# Side-chain replacements in a nanobody against a DUF3368 protein

The target is a bacterial DUF3368 domain-containing protein.

Target sequence: MTDKGIVVNTSPWIALSICGQIPLLEKLYTDVCVPLHVKEEIMAGGRKSFGVYELETCEWVRIEKVHDIEKIKLLYELEQGEAEVIILAKEKGIQHVLIDEKIARLQAKVLGLKVIGTLGVLLMAKKKGLLNSIKPAIAKILGNGIWIRDEIVVGILQDAGEE

Starting nanobody, numbered sequentially rather than by an antibody scheme: QVQLQESGGGLEQAGDSLRLSCAASGLPFDIYAMGWFRQAPGKEREFVAYINWDGDDTYYTNSVKGRFTISRDNAKNTVYLQMNSLKPEDTAVYYCARVQGGGPRGSEGNYAYWGQGTQVTVSS

Co-folded model of the target and the binder:
């Protein structure tokens, strides 16, 4: 998989920061993009908030502005950050998006994008030998205020062979 | 289904000690933080103590700091509240709860799945 790109939304960036796994994105993808609005959402939490330090220091992350504002308006059911992730992916010819929110994931799939979530990144990293276990990362995410439905947690742990 | 069952409540004298237990079922347990709350008659339920998934981060309401200790045993799927130097104002029904996320450690809205409660009564 040469030239594998991904466009990343706010909540997965924060979740990966909470569990200390932002670097997995560079290991799994050759082109990591964050829309300008998503950067603004992350930075709005302030200097000590999760995700801010990584966003300021990771040189391999591209911050990109969405040009097709009218297409963003057509995705009126989505938050602006989610809409920008989807539209930026289409503008740049990037096939993957990292989105955790259910409606945004569905809309991305309808538009022909490949969708992965935070826990999917952890699972893929384990299957590629980049992590020995996903349980500690999930525990950190849950312990720092991120809610994940129990069925999703159980399912991902089963897929990982960790319960 | 996640189920929580408190035990160990009872009638104590001021200055005594009591240990509460909360047995959890409905895996997984060892990746979730847990908390204790209490509700005195005629009052709203209030936060008592928090413990993270592996036990290395704890947080207490001010009125119990230095007297109460929260702990957990992940092999037994159980969280504990050791209550020392009991005072009459500690009289309440004590509830354990699993952290759901989305709020501060001391906020009731941060918790889901509540036990039935266990009564602690402390006489003068």
């Amino acid at each position: 998989m040469t030239d594998k790109g991904i466009v990343v939304n706010t909540s997965p960036w924060i979740a990966l920061s909470i569990c200390g796994q932002i670097p997995l994105l560079e290991k799994l993808y050759t082109d990591v993009c964050v829309p300008l609005h998503v950067k603004e959402e992350i930075m709005a939490g302030g200097r000590k908030s999760f995700g801010v330090y990584e966003l300021e220091t990771c040189e391999w992350v591209r911050i990109e502005k969405v040009h097709d504002i009218e297409k963003i308006k057509l995705l009126y059911e989505l938050e602006q950050g989610e809409a920008e992730v989807i539209i930026l992916a289409k503008e740049k010819g990037i096939q993957h998006v990292l989105i955790d929110e259910k409606i945004a994931r569905l809309q991305a799939k309808v538009l022909g994008l490949k969708v992965i979530g935070t826990l999917g990144v952890l699972l893929m990293a384990k299957k590629k030998g980049l992590l020995n276990s996903i349980k500690p990362a999930i525990a950190k995410i849950l312990g720092n205020g991120i809610w994940i439905r129990d069925e999703i947690v159980v399912g991902i742990l089963q897929d990982a062979g960790e319960e | 289904q996640v189920q929580l069952q408190e035990s160990g409540g009872g009638l104590e004298q001021a200055g005594d000690s009591l240990r509460l237990s909360c047995a959890a079922s409905g895996l997984p347990f060892d990746i979730y933080a847990m908390g204790w709350f209490r509700q005195a008659p005629g009052k709203e339920r209030e936060f008592v103590a928090y413990i993270n998934w592996d036990g290395d981060d704890t947080y207490y309401t001010n009125s119990v700091k230095g007297r109460f200790t929260i702990s957990r045993d992940n092999a037994k799927n159980t969280v504990y509240l050791q209550m020392n130097s009991l005072k009459p104002e500690d009289t309440a029904v004590y509830y354990c709860a699993r952290v759901q996320g989305g709020g501060p450690r001391g906020s009731e809205g941060n918790y889901a799945y509540w036990g039935q409660g266990t009564q602690v009564t402390v006489s003068s």

All structures and changes in binding described here are computed predictions, not measurements.

## D54N and G101T

Binder D54, in CDR2, has no lasting contact with the target, and G101, in CDR3, only grazes target G145. The D54N/G101T mutant looks like an improvement in predicted binding.

Neither new residue settles against the target, but binder W53 gains packing on target P136. The benefit may come indirectly from loop shape, and cannot be assigned to either replacement alone. Both enter the parent sequence, the best design so far, on which the next mutant is built.

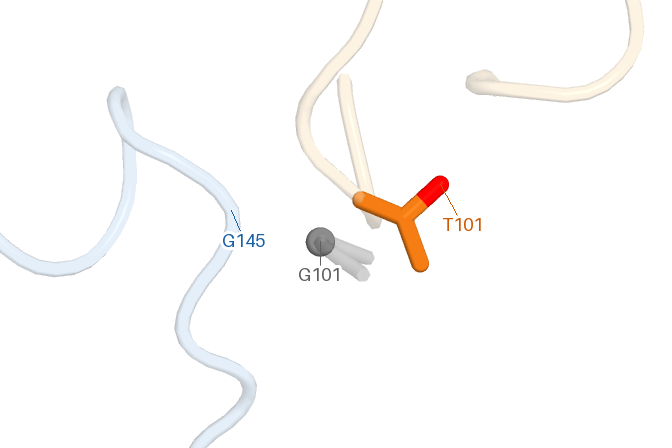
G101T near target G145, with the old side chain gray, the new one orange and the target blue. Each close-up shows one of several predicted models, with close polar atoms joined by dashes; some don't hold up in repeat predictions, and the text doesn't count them.

## Y32S and R98N

Y32, in CDR1, rests against target L142, while R98, in CDR3, forms a salt bridge with target D150. Next to the parent sequence, the Y32S/R98N mutant is predicted to bind far worse.

It has no reliable placement on the target. Serine lacks the ring that covers the leucine, and asparagine lacks the charge that pairs with the aspartate, so either loss could be responsible. Neither replacement is kept.

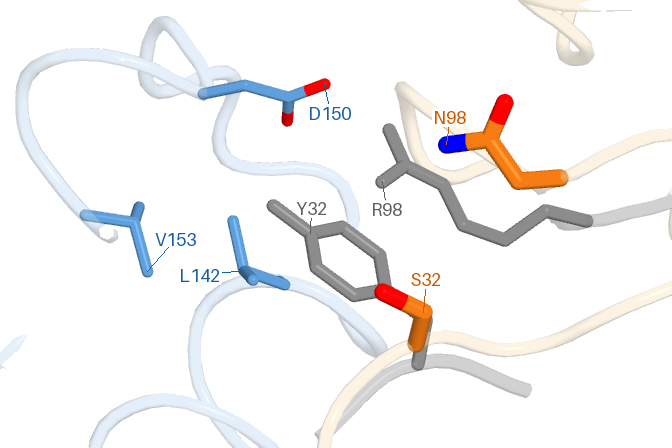
Y32S and R98N with target L142, D150 and V153.

## Q100D and A112D

In CDR3, Q100 lightly touches target W147 and D150, and A112 makes no regular contact. What Q100D and A112D do, in the prediction, is sharply reduce binding.

The bound arrangement becomes uncertain. Added negative charge, particularly at position 100, may repel target D150, although the replacements are not tested separately. The parent sequence stands.

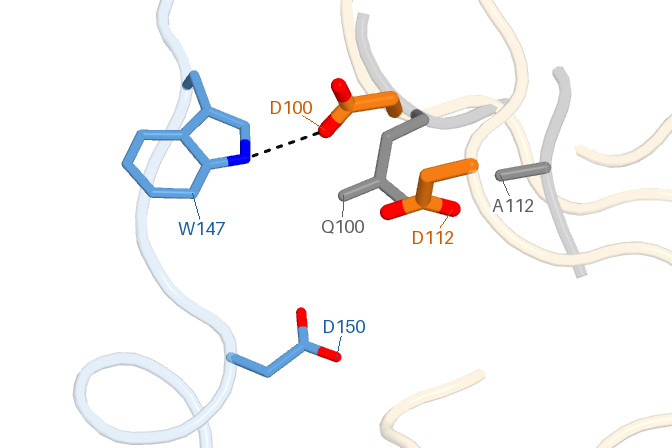
Q100D and A112D with target W147 and D150.

## G102A and Y113F

Also in CDR3, G102 brushes target L142 and G145, and Y113 hydrogen-bonds to target D150. If the G102A/Y113F mutant is tested, it is expected to come out far behind the parent sequence.

No dependable complex emerges. Phenylalanine lacks the hydroxyl with which tyrosine can bond to a carboxylate, and alanine may crowd or restrict a turn that glycine allows. Either could contribute, and both are dropped.

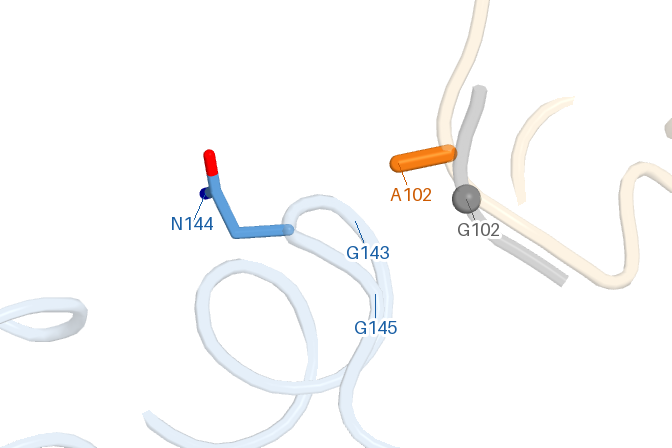
G102A beside target G143, N144 and G145.

## P28V and A33G

In CDR1, P28 lies against target V154, while A33 has no stable target contact. The thing to know about P28V with A33G is that the pair strengthens the predicted interaction.

V28 touches target V154 and L157 only lightly, and G33 gains no contact, so the contacts do not explain the improvement. Removing a proline and adding a glycine may let the loop settle differently. Both replacements join the parent sequence.

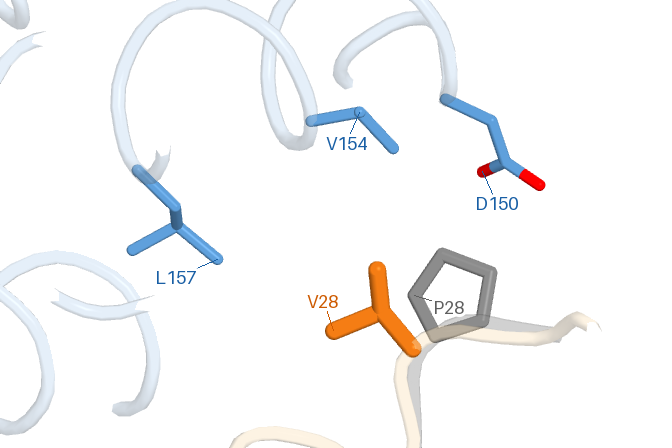
P28V with target D150, V154 and L157.

## Y32S

Here binder Y32, which covers target L142, is replaced alone. Relative to the parent sequence, Y32S is predicted to be highly detrimental to binding.

The nanobody can no longer be placed with confidence, even with R98 intact. Small, polar serine probably cannot supply the broad packing surface of the tyrosine ring. Y32 stays.

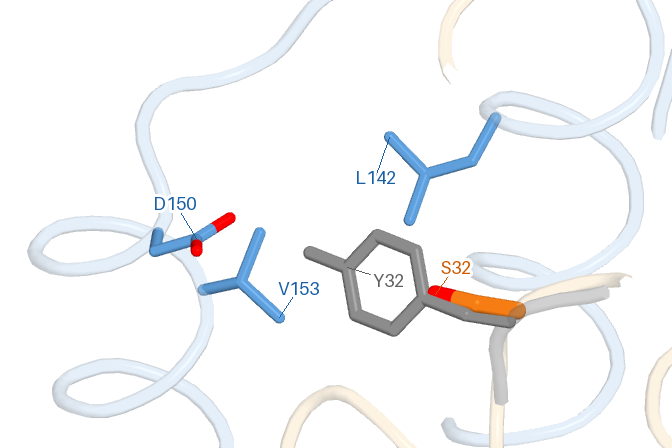
Y32S with target L142, D150 and V153.

## V28F and T101F

Binder V28 skims target V154 and L157, and T101 now packs against target W147. The V28F/T101F mutant looks like a large step backward in modelled binding.

Its new contacts cannot be read reliably. Both sites have hydrophobic neighbors, but one or both may lack room for a phenyl ring. The parent sequence is unchanged.

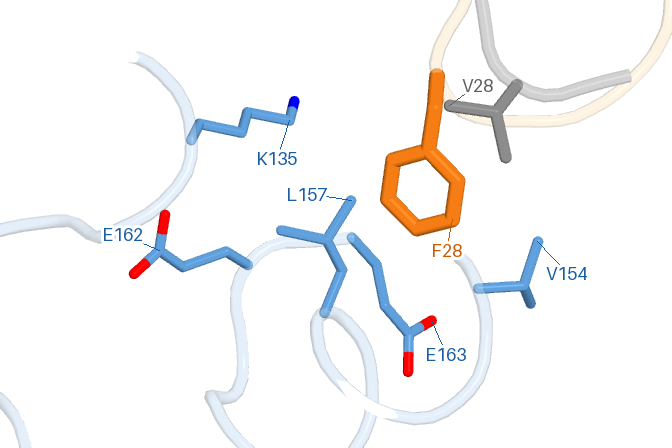
V28F with target K135, V154, L157, E162 and E163.

## Y32M and W53A

Binder Y32 contacts target L142, and W53, in CDR2, lies across target P136 and A139. Next to the parent sequence, the Y32M/W53A mutant is computed to bind much more weakly.

No well-defined binding position is found. Flexible methionine may be a poor substitute for a flat ring, and alanine removes most of the tryptophan's surface. Their shares of the loss are unknown, and both aromatic residues stay.

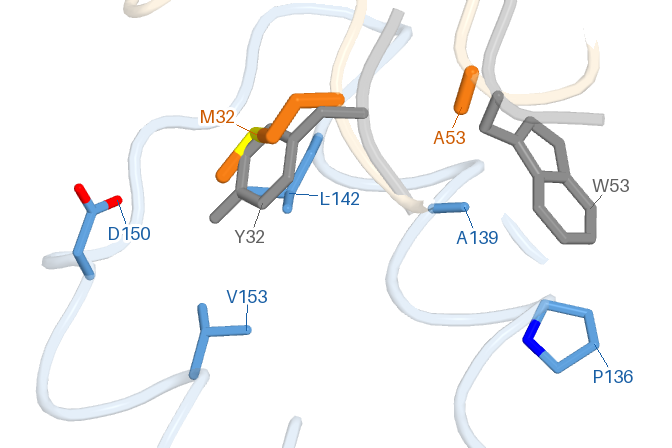
Y32M and W53A with target P136, A139, L142, D150 and V153.

## I31V and T101V

I31, in CDR1, nestles among target K135, I138, A139 and L142 on one helix, while binder T101 meets target W147. The predicted effect of I31V with T101V is to reduce binding.

V31 keeps the same neighbors, but V101 loses steady contact. Elsewhere, binder Y32 gains a hydrogen bond to target D150 as Y113 loses its own, and binder W53 reaches target K135. Valine may fill the site at 31 less fully, or the threonine hydroxyl may help position CDR3. Neither replacement is retained.

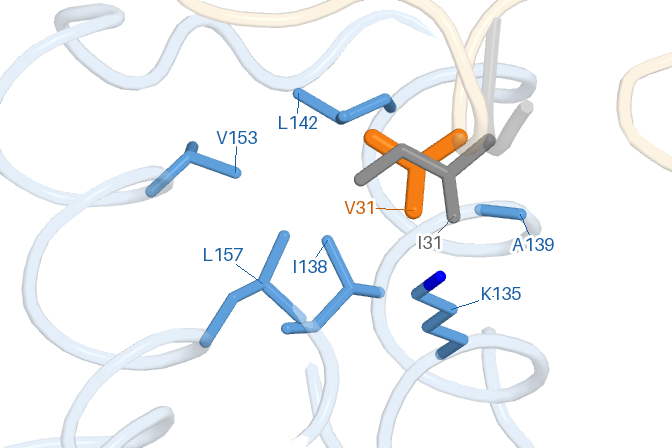
I31V among target K135, I138, A139 and L142.

## I31V and R98T

Binder I31 sits against that same helix, and R98 pairs with target D150. If tested, the I31V/R98T mutant is expected to fall far behind the parent sequence.

The model gives no trustworthy arrangement. Because I31V allows a defined complex in the previous mutant, loss of the arginine salt bridge is the likelier main cause, though it is not isolated. Both replacements are discarded.

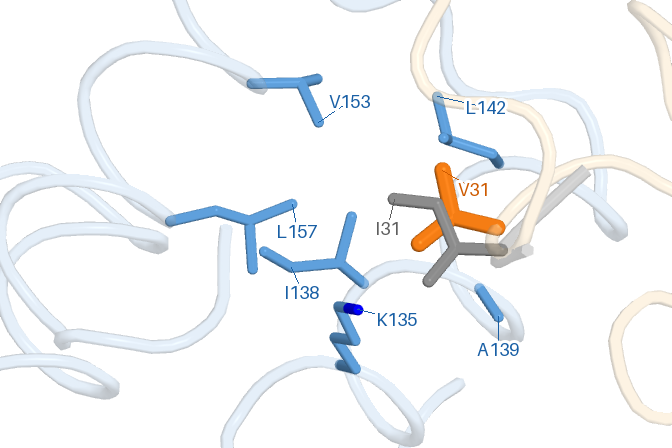
I31V with target K135, I138, A139, L142, V153 and L157.

## G102A and Y113K

Binder G102 makes glancing contact with target L142 and G145, and Y113 hydrogen-bonds to target D150. The main point about G102A with Y113K is that the pair weakens the modelled interaction.

A102 packs against target N144, and K113 forms a salt bridge with target D150. The loss is milder than with G102A/Y113F on an earlier parent sequence, suggesting that a polar partner for the aspartate helps. The remaining cost could come from either replacement, and neither is kept.

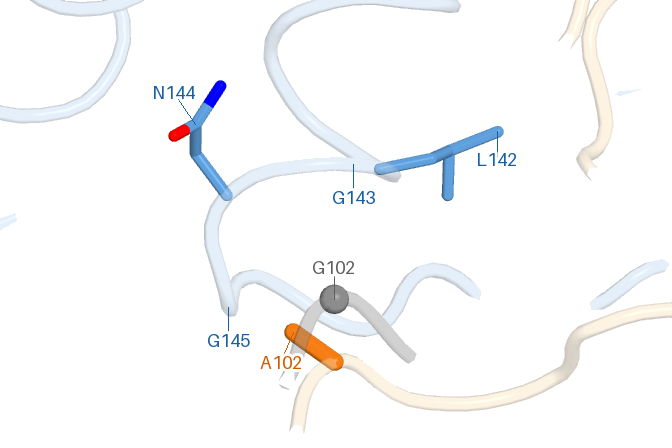
G102A with target L142, G143, N144 and G145.

## V99A

V99, in CDR3, has no persistent contact with the target. Relative to the parent sequence, V99A is predicted to be beneficial for binding.

A99 makes no steady contact either, but binder T101 gains packing on target G145. The smaller side chain may let CDR3 sit closer to the target loop, illustrating how a residue can matter through its neighbors. V99A is carried forward.

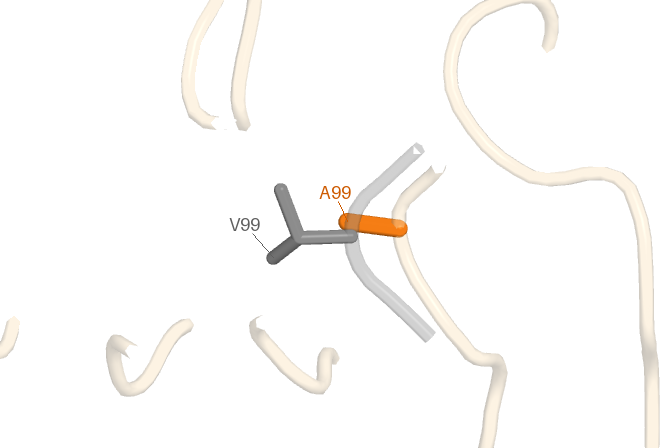
V99A, with no target residue close enough to be drawn.

## G103I and G106D

Neither of these CDR3 glycines touches the target consistently. The G103I/G106D mutant looks like a step forward in computed binding.

I103 now rests against target N144, while D106 finds no steady partner. The added packing is a plausible reason, although replacing either glycine could also stiffen the loop. Both replacements enter the parent sequence.

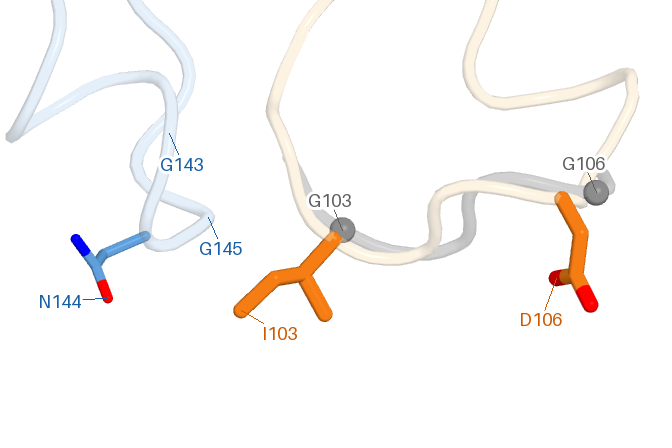
G103I and G106D with target G143, N144 and G145.

## I31L

Binder I31 still contacts target K135, I138, A139 and L142. Next to the parent sequence, the I31L mutant is predicted to bind worse.

L31 keeps the other contacts but trades target L142 for L157. Leucine matches isoleucine in size and differs in branching, so this site appears to select for shape as well as hydrophobicity. I31 stays.

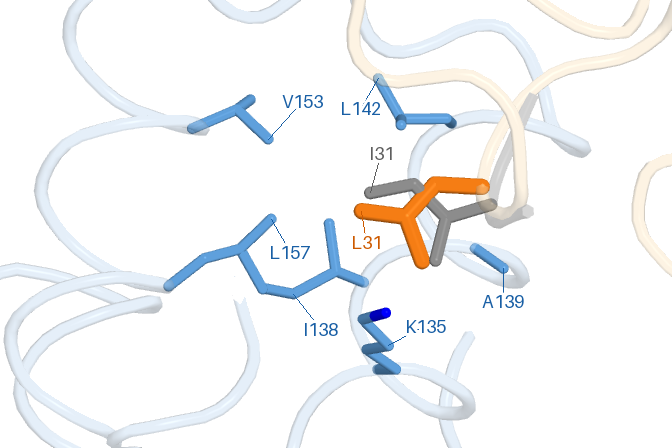
I31L with target K135, I138, A139, L142 and L157.

## Y113H

Binder Y113 both hydrogen-bonds to target D150 and packs against it. What Y113H does, essentially, is leave predicted binding about as it was.

H113 preserves the hydrogen bond without the packing, suggesting that the polar interaction is the more important of the two. With no clear gain, the parent sequence keeps tyrosine.

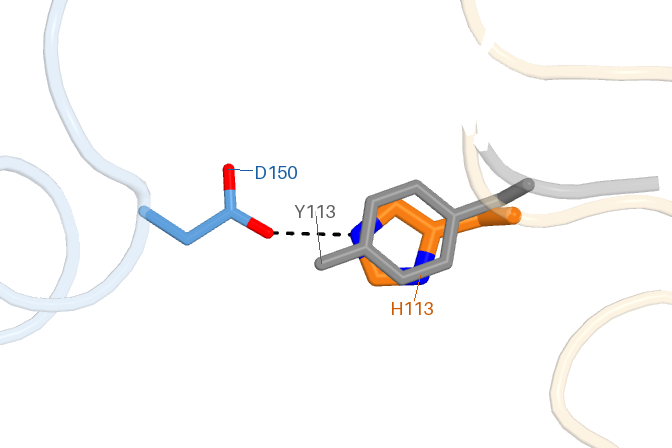
Y113H beside target D150.

## I31Y and R98F

Binder I31 fits against the target helix from K135 to L142, and R98 balances the charge of target D150. If the I31Y/R98F mutant is tested, it is expected to trail the parent sequence by a wide margin.

Its position on the target is unresolved. Tyrosine may be too bulky for the isoleucine site, and phenylalanine cannot form a salt bridge. Neither replacement is adopted.

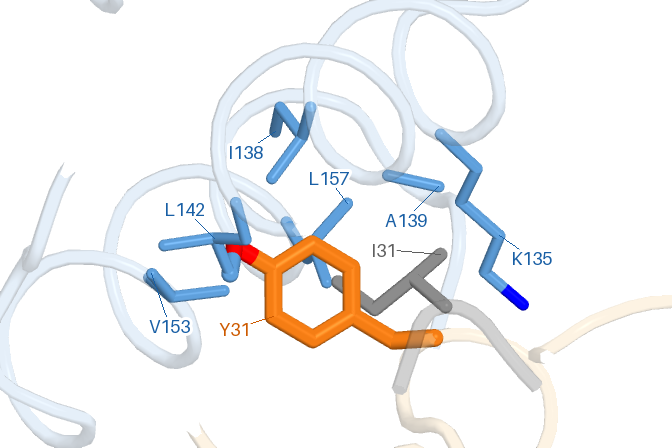
I31Y among target K135, I138, A139 and L142.

## D30N and R98Y

D30, in CDR1, packs against target K135 and forms a salt bridge with it, while binder R98 pairs with target D150. The thing to know about D30N with R98Y is that the pair greatly weakens the predicted interaction.

N30 only grazes the lysine, and Y98 has no lasting contact. Binder I31 loses target I138, and binder Q100 loses a hydrogen bond to target W147. Binder Y32 gains a hydrogen bond to target D150 and I103 reaches target G145, but these apparently cannot make up for the lost salt bridges. The parent sequence stands.

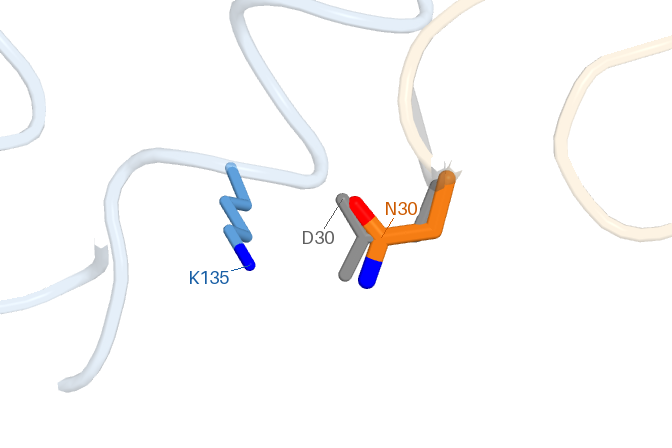
D30N beside target K135.

## The resulting design

The best design carries P28V, A33G, D54N, V99A, G101T, G103I and G106D. It is predicted to bind far better than the starting nanobody, and its interface is modelled with confidence.

Final sequence: QVQLQESGGGLEQAGDSLRLSCAASGLVFDIYGMGWFRQAPGKEREFVAYINWNGDDTYYTNSVKGRFTISRDNAKNTVYLQMNSLKPEDTAVYYCARAQTGIPRDSEGNYAYWGQGTQVTVSS

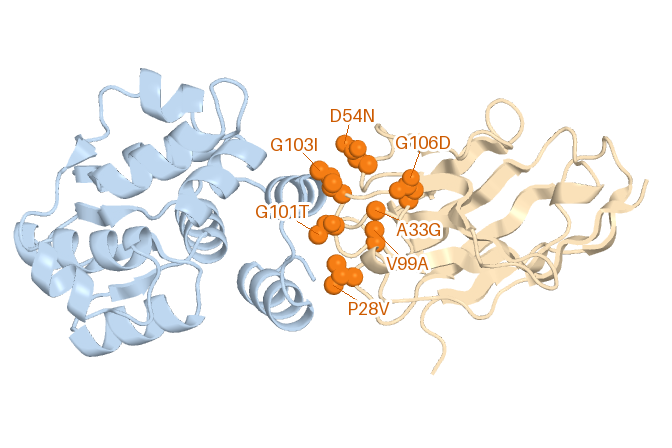
The whole final complex, with the target pale blue, the binder pale orange and side chains that differ from the start as orange spheres.

## What the target wants from a binder

The predictions favor closely fitted hydrophobic side chains on the target's helices: binder I31 among target K135, I138, A139 and L142, Y32 on target L142, W53 on target P136 and A139, and V28 on target L157. Single replacements support isoleucine at 31 and tyrosine at 32, whereas the evidence at 28 and 53 comes from pairs.

They also favor complementary charges, with binder D30 opposite target K135 and R98 opposite target D150. Every mutant lacking R98 fares far worse, although each carries a second replacement. Binder position 113 suits a hydrogen-bonding ring, either tyrosine or histidine, directed at the same aspartate.

Along CDR3, the favored arrangement has Q100 hydrogen-bonding to target W147, T101 against target G145 and W147, and I103 on target N144. Binder G102 forms a backbone-to-backbone hydrogen bond with target L142, and a small residue at binder position 99 appears to help indirectly.

The predictions argue against shrinking Y32 or reshaping I31. Less directly, they argue against removing the salt bridges or the W53 ring, replacing G102, adding negative charge near target D150, and placing bulky rings at binder positions 28 and 101.